Designing a minibinder against an Oleiphilus transcriptional regulator

The surface our binder covers is largely helical, with greasy side chains beside exposed backbone and positively charged residues. It belongs to a transcriptional regulator from an unclassified Oleiphilus, and the sequence may represent just one domain.

Target: MSIEIPVYMMRRPETCRTLGKGRTAFYNDISKGLMTPGVAITSRTVAWPSDEVFAVMKARIAGKSEAELKELVQNLLERRELGEA

Starting binder, 92 residues: DPDDEEDVRKFKIYLEQYKLMNYLKEKYPYAYNLLIRQAENGVPAVIIYQVFSIIAELDPQVAEYFKGMREEDVGEFMRDYVEELRREKAKQ

Backbone model:
């Protein structure tokens, strides 16, 4: 996937609104592996890379199954490790 | 009259957006409901526009309805659209 827009860090309220999910549903998705966990940007704050939020949103719009979403999330987590190297 | 022509152009844009929303409600109900929730929760127009753009990549008919629409027009339309839904529900 080519990046056309710079990635920015989304705080939890914006992430939830973007995905159309309440706080509880959002954290349940994380616990089920249907969403990536937040990245610590300070010792007290977490945020989500916007490209990951949009990737999950796009997959849900396209009707991907839970299994496909879990695979996407695993790929996103692997890209986090590679992209930071 | 240039002002009347601008009003007619804007009305035609809104008509195309209503056609698009009716199409989405039937064929892409997840995306339709996502757009409603995003607009209700004050999501920026750039993100709402991205939802339409994603669907347009999947469906050429959506791409045709969406052709030439700008980010701020989409945001304004979605705010008006959800407000009208709210008003219709309140009449129940």
């Amino acid at each position: 996937m080519s990046i056309e827009i710079p990635v920015y860090m989304m705080r939890r309220p914006e992430t939830c609104r973007t995905l159309g999910k309440g706080r509880t549903a959002f954290y349940n998705d994380i616990s089920k592996g249907l969403m990536t966990p937040g990245v610590a940007i300070t010792s007290r704050t977490v945020a989500w890379p916007s490209d990951e939020v949009f990737a999950v949103m796009k997959a849900r719009i396209a009707g991907k199954s839970e299994a496909e979403l879990k695979e996407l999330v695993q790929n996103l987590l692997e890209r986090r490790e590679l992209g930071e190297a | 009259d240039p002002d009347d022509e601008e009003d007619v152009r804007k009305f035609k844009i809104y008509l195309e957006q209503y056609k698009l929303m009716n199409y989405l409600k039937e064929k892409y109900p997840y995306a339709y409901n996502l757009l409603i929730r995003q607009a209700e929760n004050g999501v920026p127009a750039v993100i709402i526009y991205q939802v339409f753009s994603i669907i347009a990549e999947l469906d050429p008919q959506v791409a045709e309805y969406f052709k030439g629409m700008r980010e701020e027009d989409v945001g304004e339309f979605m705010r008006d659209y959800v407000e009208e839904l709210r008003r219709e529900k309140a009449k129940q």

At the outset, the binder's second helix runs from target Arg60 and Ile61 across to Arg17, Thr18, Leu19 and Gly20. Its third helix lies along target Phe54, Met57, Lys58, Ile61 and Ala62. All the structures and effects here are predictions from models, untested by experiment. Each mutant is compared with the template, meaning the best design so far, and substitutions always refer to the binder.

1. Y30V+N41Y+Q50T is predicted to weaken binding. In helix 2, Tyr30 rests against target Arg60 and Ile61, whereas valine only grazes Arg60. Tyr41 adds target Gly20 to the Arg17 contact that asparagine makes, and position 50, in helix 3, touches the target only lightly either way. Losing the ring at 30 may be the cost, although the substitutions are not separated.

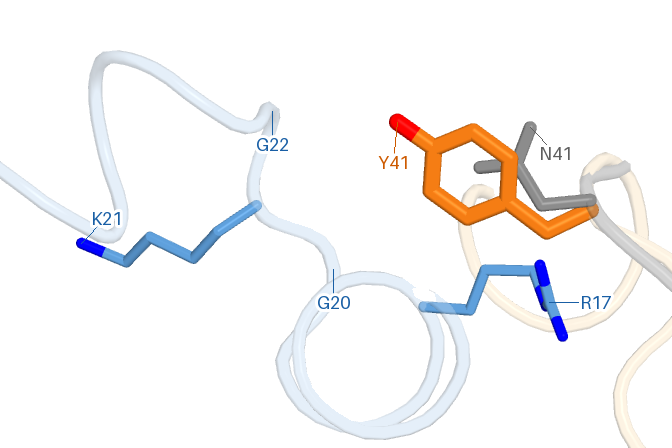
N41Y beside target Arg17, Gly20, Lys21 and Gly22, with the old side chain gray, the new one orange and target residues blue. Here and below, any dashes link polar atoms that lie close in one sampled model; a bond that most other predictions lack is treated as absent in the text.

2. L34V+I54D is predicted to be strongly deleterious, and no reliable complex emerges. In the template, binder Leu34 lies against target Leu19, Met57 and Ile61, and binder Ile54 against target Lys58 and Ile61. Shortening one and charging the other probably undermines this hydrophobic packing, though either could dominate.

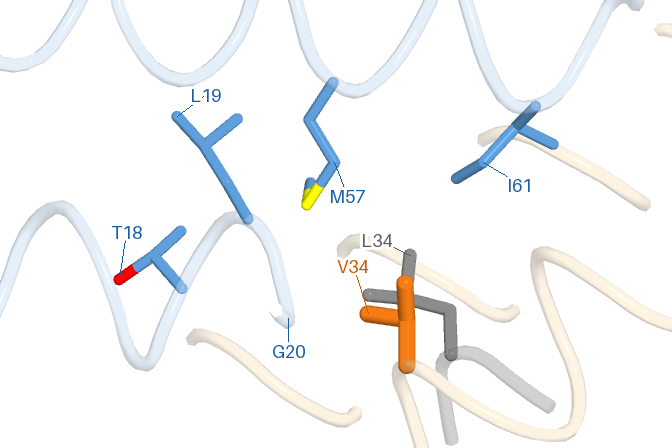
L34V with target Thr18, Leu19, Gly20, Met57 and Ile61.

3. Q38E alone is predicted to weaken binding sharply, leaving the pose uncertain. Gln38, in helix 2, hydrogen-bonds to the backbone of target Thr18. Glutamate has nearly the same shape, but it is charged and cannot donate a hydrogen bond, which suggests that this spot needs the neutral amide.

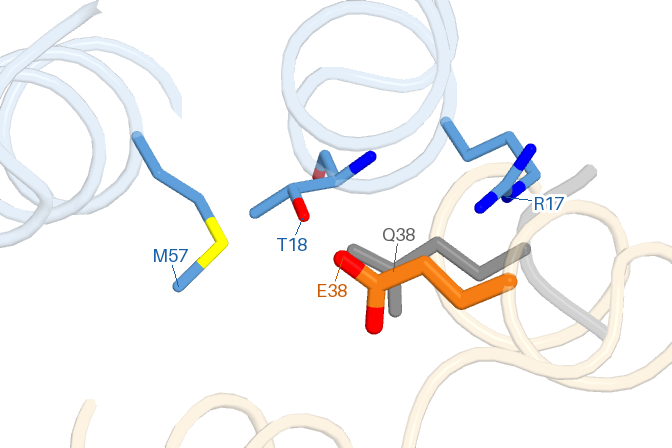
Q38E near target Arg17, Thr18 and Met57.

4. For Y30F, the predicted effect is neutral. Phenylalanine covers target Arg60 and Ile61 just as tyrosine does, so the hydroxyl appears dispensable. The template keeps Tyr30.

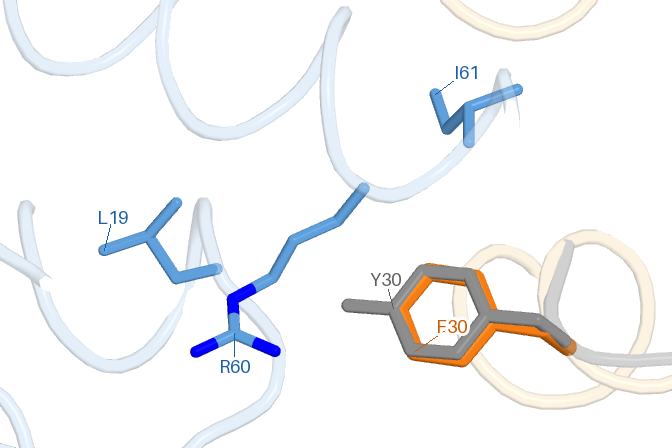
Y30F alongside target Leu19, Arg60 and Ile61.

5. With Y30L+Q38R, binding is predicted to weaken greatly, and the binder cannot be placed with confidence. We remove both the ring that lies on target Arg60 and Ile61 and the amide that bonds to target Thr18. Arginine can donate hydrogen bonds but may be too long here; its effect cannot be separated from the leucine's.

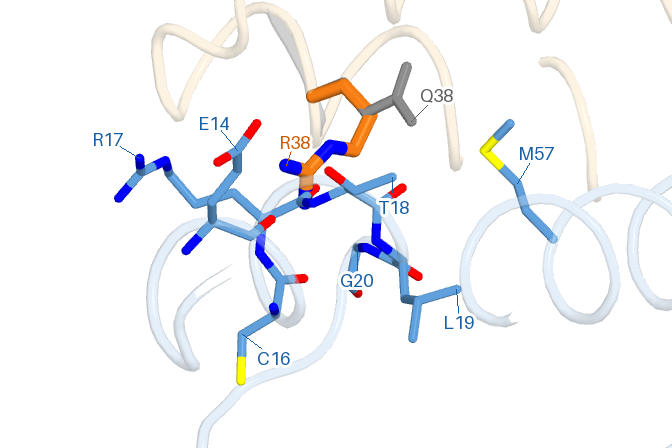
Q38R, laid onto the earlier design's pose, near target Arg17, Thr18, Leu19 and Met57.

6. V51T is predicted to strengthen binding and becomes the template. In helix 3, valine touches target Met57 and Ile61, while the similarly sized threonine keeps only Met57. Elsewhere, binder Ala31, Ile47 and Gln50 gain contact with target Ile61, Thr18 and Ile5, respectively, while binder Arg37 and Ile54 lose their packing on target Gly20 and Ile61. The binder may settle a little differently, but the contacts offer no clear explanation.

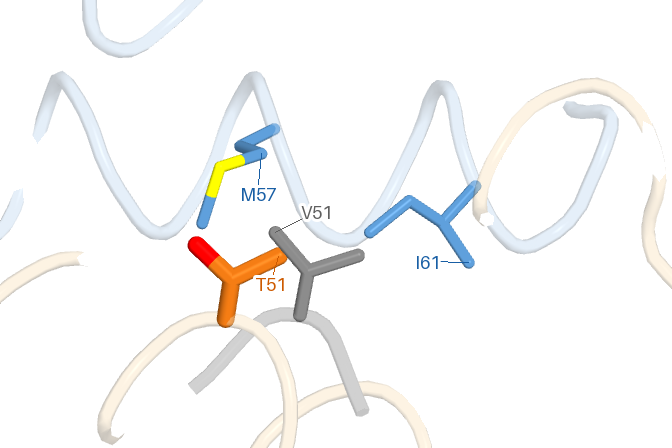
V51T next to target Met57 and Ile61.

7. Y49L+Q50I is predicted to be beneficial, and we carry both substitutions forward. Tyr49 has no stable contact, whereas leucine reaches target Ile3. Ile50 keeps glutamine's contacts with target Ile5 and Phe54 and also meets Ile3. Binder Arg37 and Ile54 recover their lost packing. Together, the new aliphatic side chains plausibly extend helix 3's hydrophobic face onto the target's N-terminal loop.

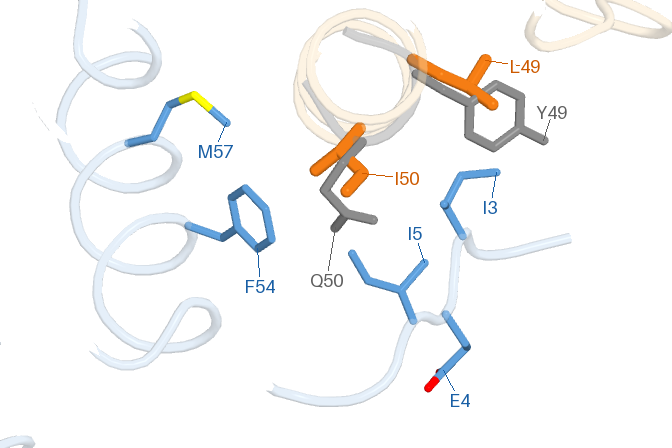
Q50I and Y49L with target Ile3, Ile5, Phe54 and Met57.

8. Q38E+P44G+L58F is predicted to weaken binding severely. Glu38 lies against target Arg17 instead of bonding to Thr18, and loop residue 44 loses its faint contact with target Glu14. Binder Phe58 adds target Lys58 to leucine's contacts with Ile61 and Ala62. Despite gains elsewhere, binder Leu34 comes away from target Leu19, Met57 and Ile61. Since Q38E is damaging alone, it could account for the result.

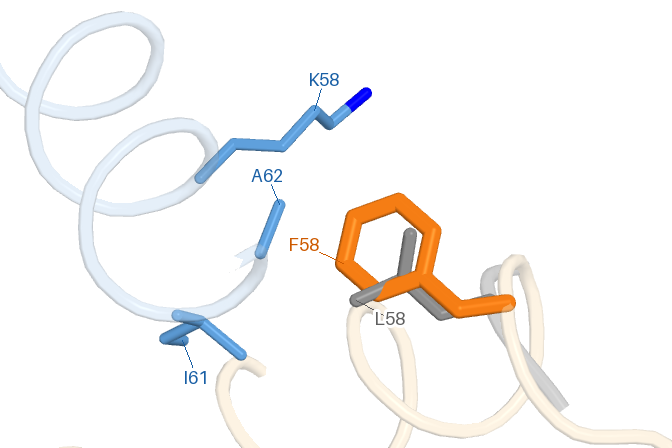
L58F against target Lys58, Ile61 and Ala62.

9. For I47L+E57I+L58P, the prediction is strongly deleterious, with no dependable pose. These substitutions reshape the side chain on target Thr18 and Phe54, remove binder Glu57's salt bridge to target Lys58, and put proline where leucine meets target Ile61 and Ala62. Proline may also distort helix 3, but the individual costs are unknown.

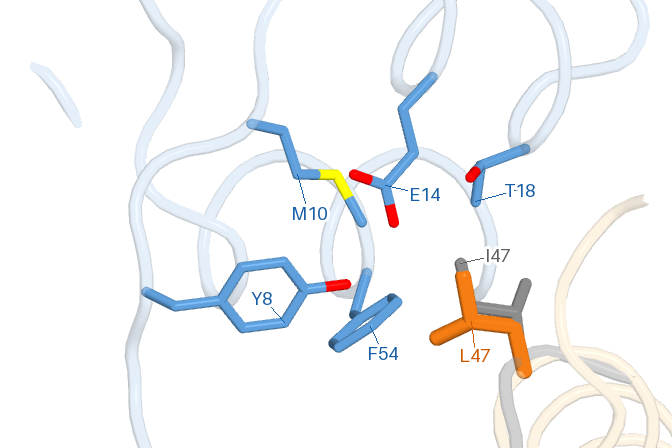
I47L among target Tyr8, Met10, Glu14, Thr18 and Phe54.

10. Q38E+E57Y+L58Q is predicted to weaken binding drastically and yields no convincing complex. The amide facing target Thr18 is gone, as is the charge paired with target Lys58, and a polar residue replaces the leucine on target Ile61 and Ala62. With Q38E present, we learn little about the other substitutions.

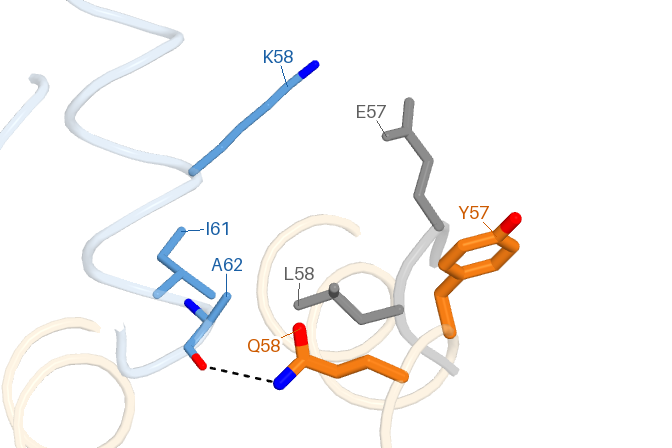
L58Q and E57Y near target Lys58, Ile61 and Ala62.

11. Y28N+R37K+E71L is predicted to strengthen binding, giving us a new template. Loop residue Tyr28 has no lasting contact, but asparagine hydrogen-bonds to the backbone of target Ile61. Lys37 still rests on target Gly20, without arginine's backbone hydrogen bond, and position 71 in helix 5 stays off the target. Binder Leu58 gains target Lys58, while binder Ile54 loses target Ile61. The asparagine's bond is a plausible contributor, though it is not tested alone.

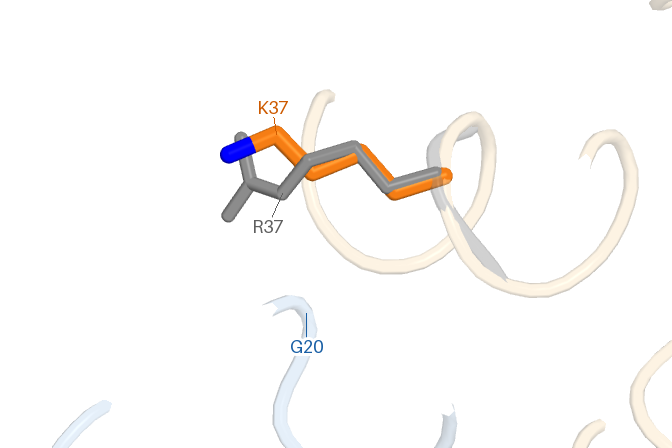
R37K beside target Gly20.

12. V46A+I47R+T51E is predicted to be highly deleterious, and the binding pose is unresolved. Val46 only brushes target Ile5, but Ile47 sits on target Thr18 and Phe54, and Thr51 on target Met57. Placing long, charged side chains against this largely nonpolar patch is probably costly, even though position 51 accepts threonine's small hydroxyl.

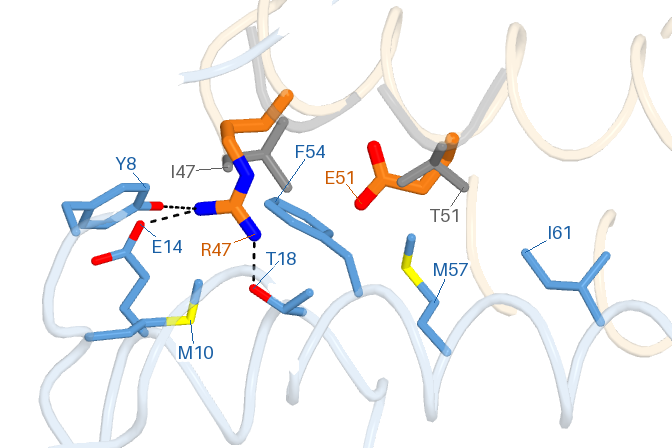
I47R and T51E near target Glu14, Thr18, Phe54, Met57 and Ile61.

13. With I13A+V46L+Q61K, binding is predicted to strengthen, so this mutant becomes the template. Binder positions 13 and 61, in helices 1 and 4, have no persistent target contact before or after, and position 46 loses its light touch on target Ile5. Binder Glu57 now lies against target Met1. Any benefit seems indirect, and the contacts do not identify its source.

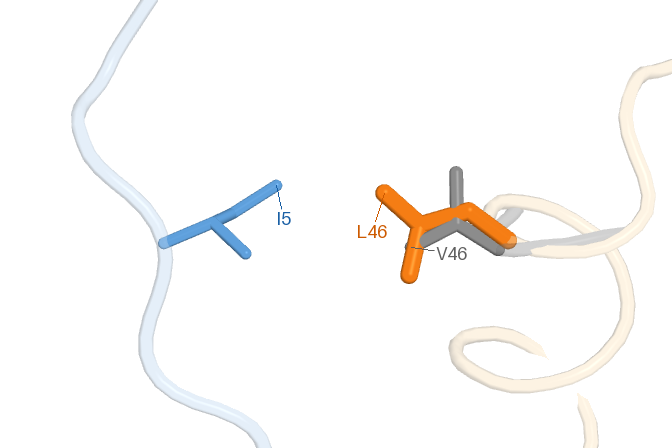
V46L near target Ile5.

14. K12R+L49F+V74L is predicted to be neutral, leaving the template unchanged. Phe49 meets target Ile3 as leucine does, while binder Phe66 loses its contact with that residue. Positions 12 and 74 remain off the interface. This edge of the site apparently accommodates either hydrophobic side chain at 49.

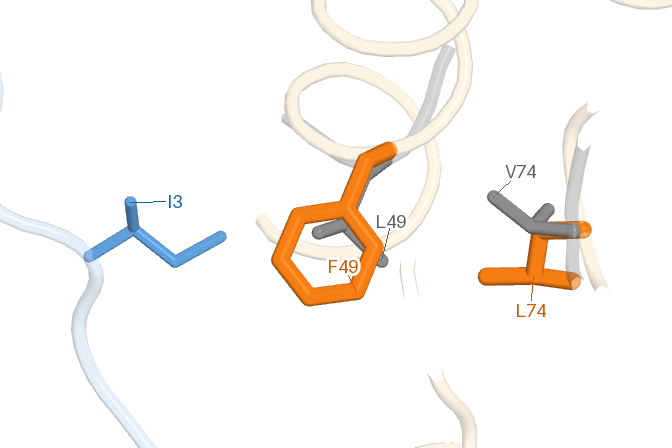
L49F and V74L, with target Ile3.

15. L34Y on its own is predicted to weaken binding greatly. Tyrosine keeps leucine's contacts with target Leu19, Met57 and Ile61, and even hydrogen-bonds to the backbone of Thr18 and Leu19. There are gains elsewhere too, but binder Asn28 loses its bond to target Ile61, and binder Glu57 its bond and packing with target Met1. The larger ring may shift the binder, so additional local bonds need not mean a better fit.

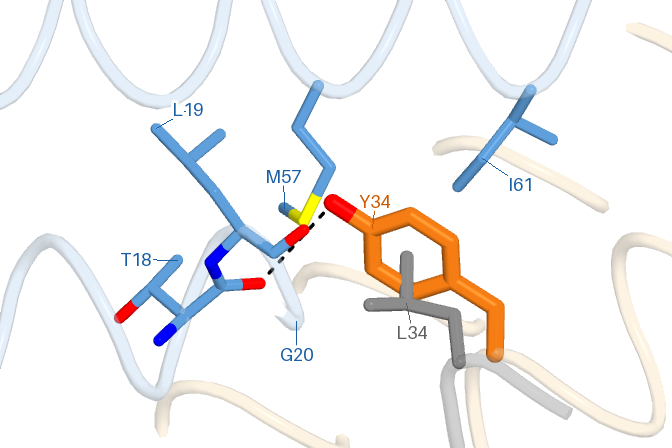
L34Y among target Thr18, Leu19, Gly20, Met57 and Ile61.

16. The predicted effect of L49F+I50P is strongly deleterious. Both positions lose target Ile3, though Pro50 still touches target Phe54, now joined by binder Ile54. Binder Ser53 and Glu57 also let go of target Ile3 and Met1, respectively. Because L49F is tolerated in mutant 14, the likelier cause is proline disturbing helix 3 and its hold on the target's N-terminus.

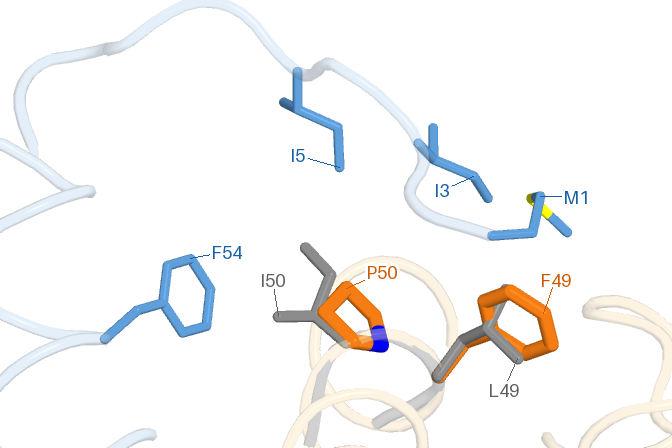
I50P and L49F with target Met1, Ile3, Ile5 and Phe54.

17. E5K+L20A+E76K is predicted to leave binding about the same, and the template stands. These positions, in binder helices 1 and 5, make no sustained target contact in either form. Binder Leu46 picks up target Ile5 while binder Glu57 releases target Met1, suggesting that the Met1 contact is not essential.

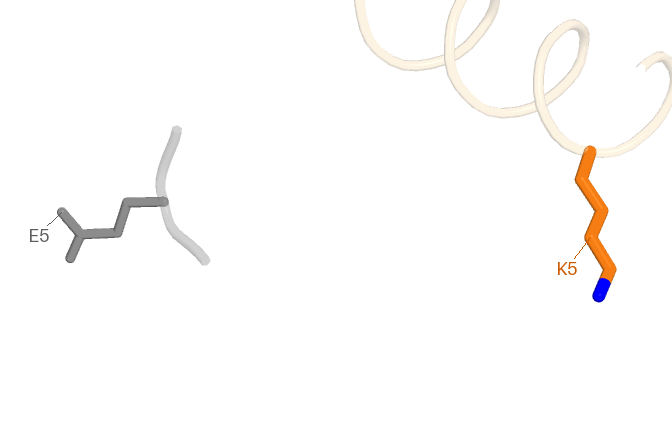
E5K, with the old binder laid onto the new pose and no target residue close enough to draw.

The best design overall is mutant 13, which carries I13A+Y28N+R37K+V46L+Y49L+Q50I+T51 in place of valine (V51T), together with Q61K+E71L. It is predicted to bind far more strongly than the starting design, with a confidently modelled interface.

Final binder: DPDDEEDVRKFKAYLEQYKLMNYLKEKNPYAYNLLIKQAENGVPALIILITFSIIAELDPKVAEYFKGMRLEDVGEFMRDYVEELRREKAKQ

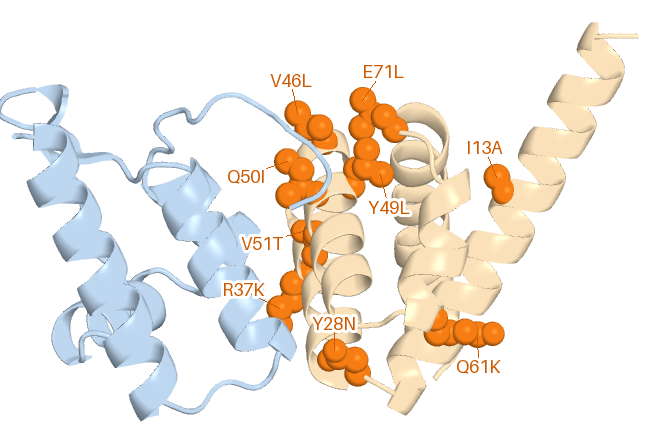
The whole final complex, with the target pale blue, the binder pale orange and side chains that differ from the start as orange spheres.

So what does this target want? The predictions favor a hydrophobic face with polar groups placed to meet exposed backbone. On binder helix 2, that means an aromatic ring at 30 over target Arg60 and Ile61, leucine at 34 against target Leu19, Met57 and Ile61, and glutamine at 38 bonding to target Thr18. On helix 3, they favor small, polar threonine at 51 on target Met57, and hydrophobic residues at 47, 49 and 50 covering target Thr18, Phe54 and Ile3.

The best design also uses binder Ile54, Ile55 and Leu58 to cover target Lys58, Ile61 and Ala62, binder Glu57 to pair with target Lys58, and binder Asn28 to reach the backbone of target Ile61, though none of these is tested in isolation.

The clearest predicted things to avoid are glutamate at binder position 38 and tyrosine at 34. From combined mutants, and so less certainly, the predictions also disfavor losing the ring at 30, shrinking 34, putting charges at 47, 51 or 54, and introducing proline into helix 3.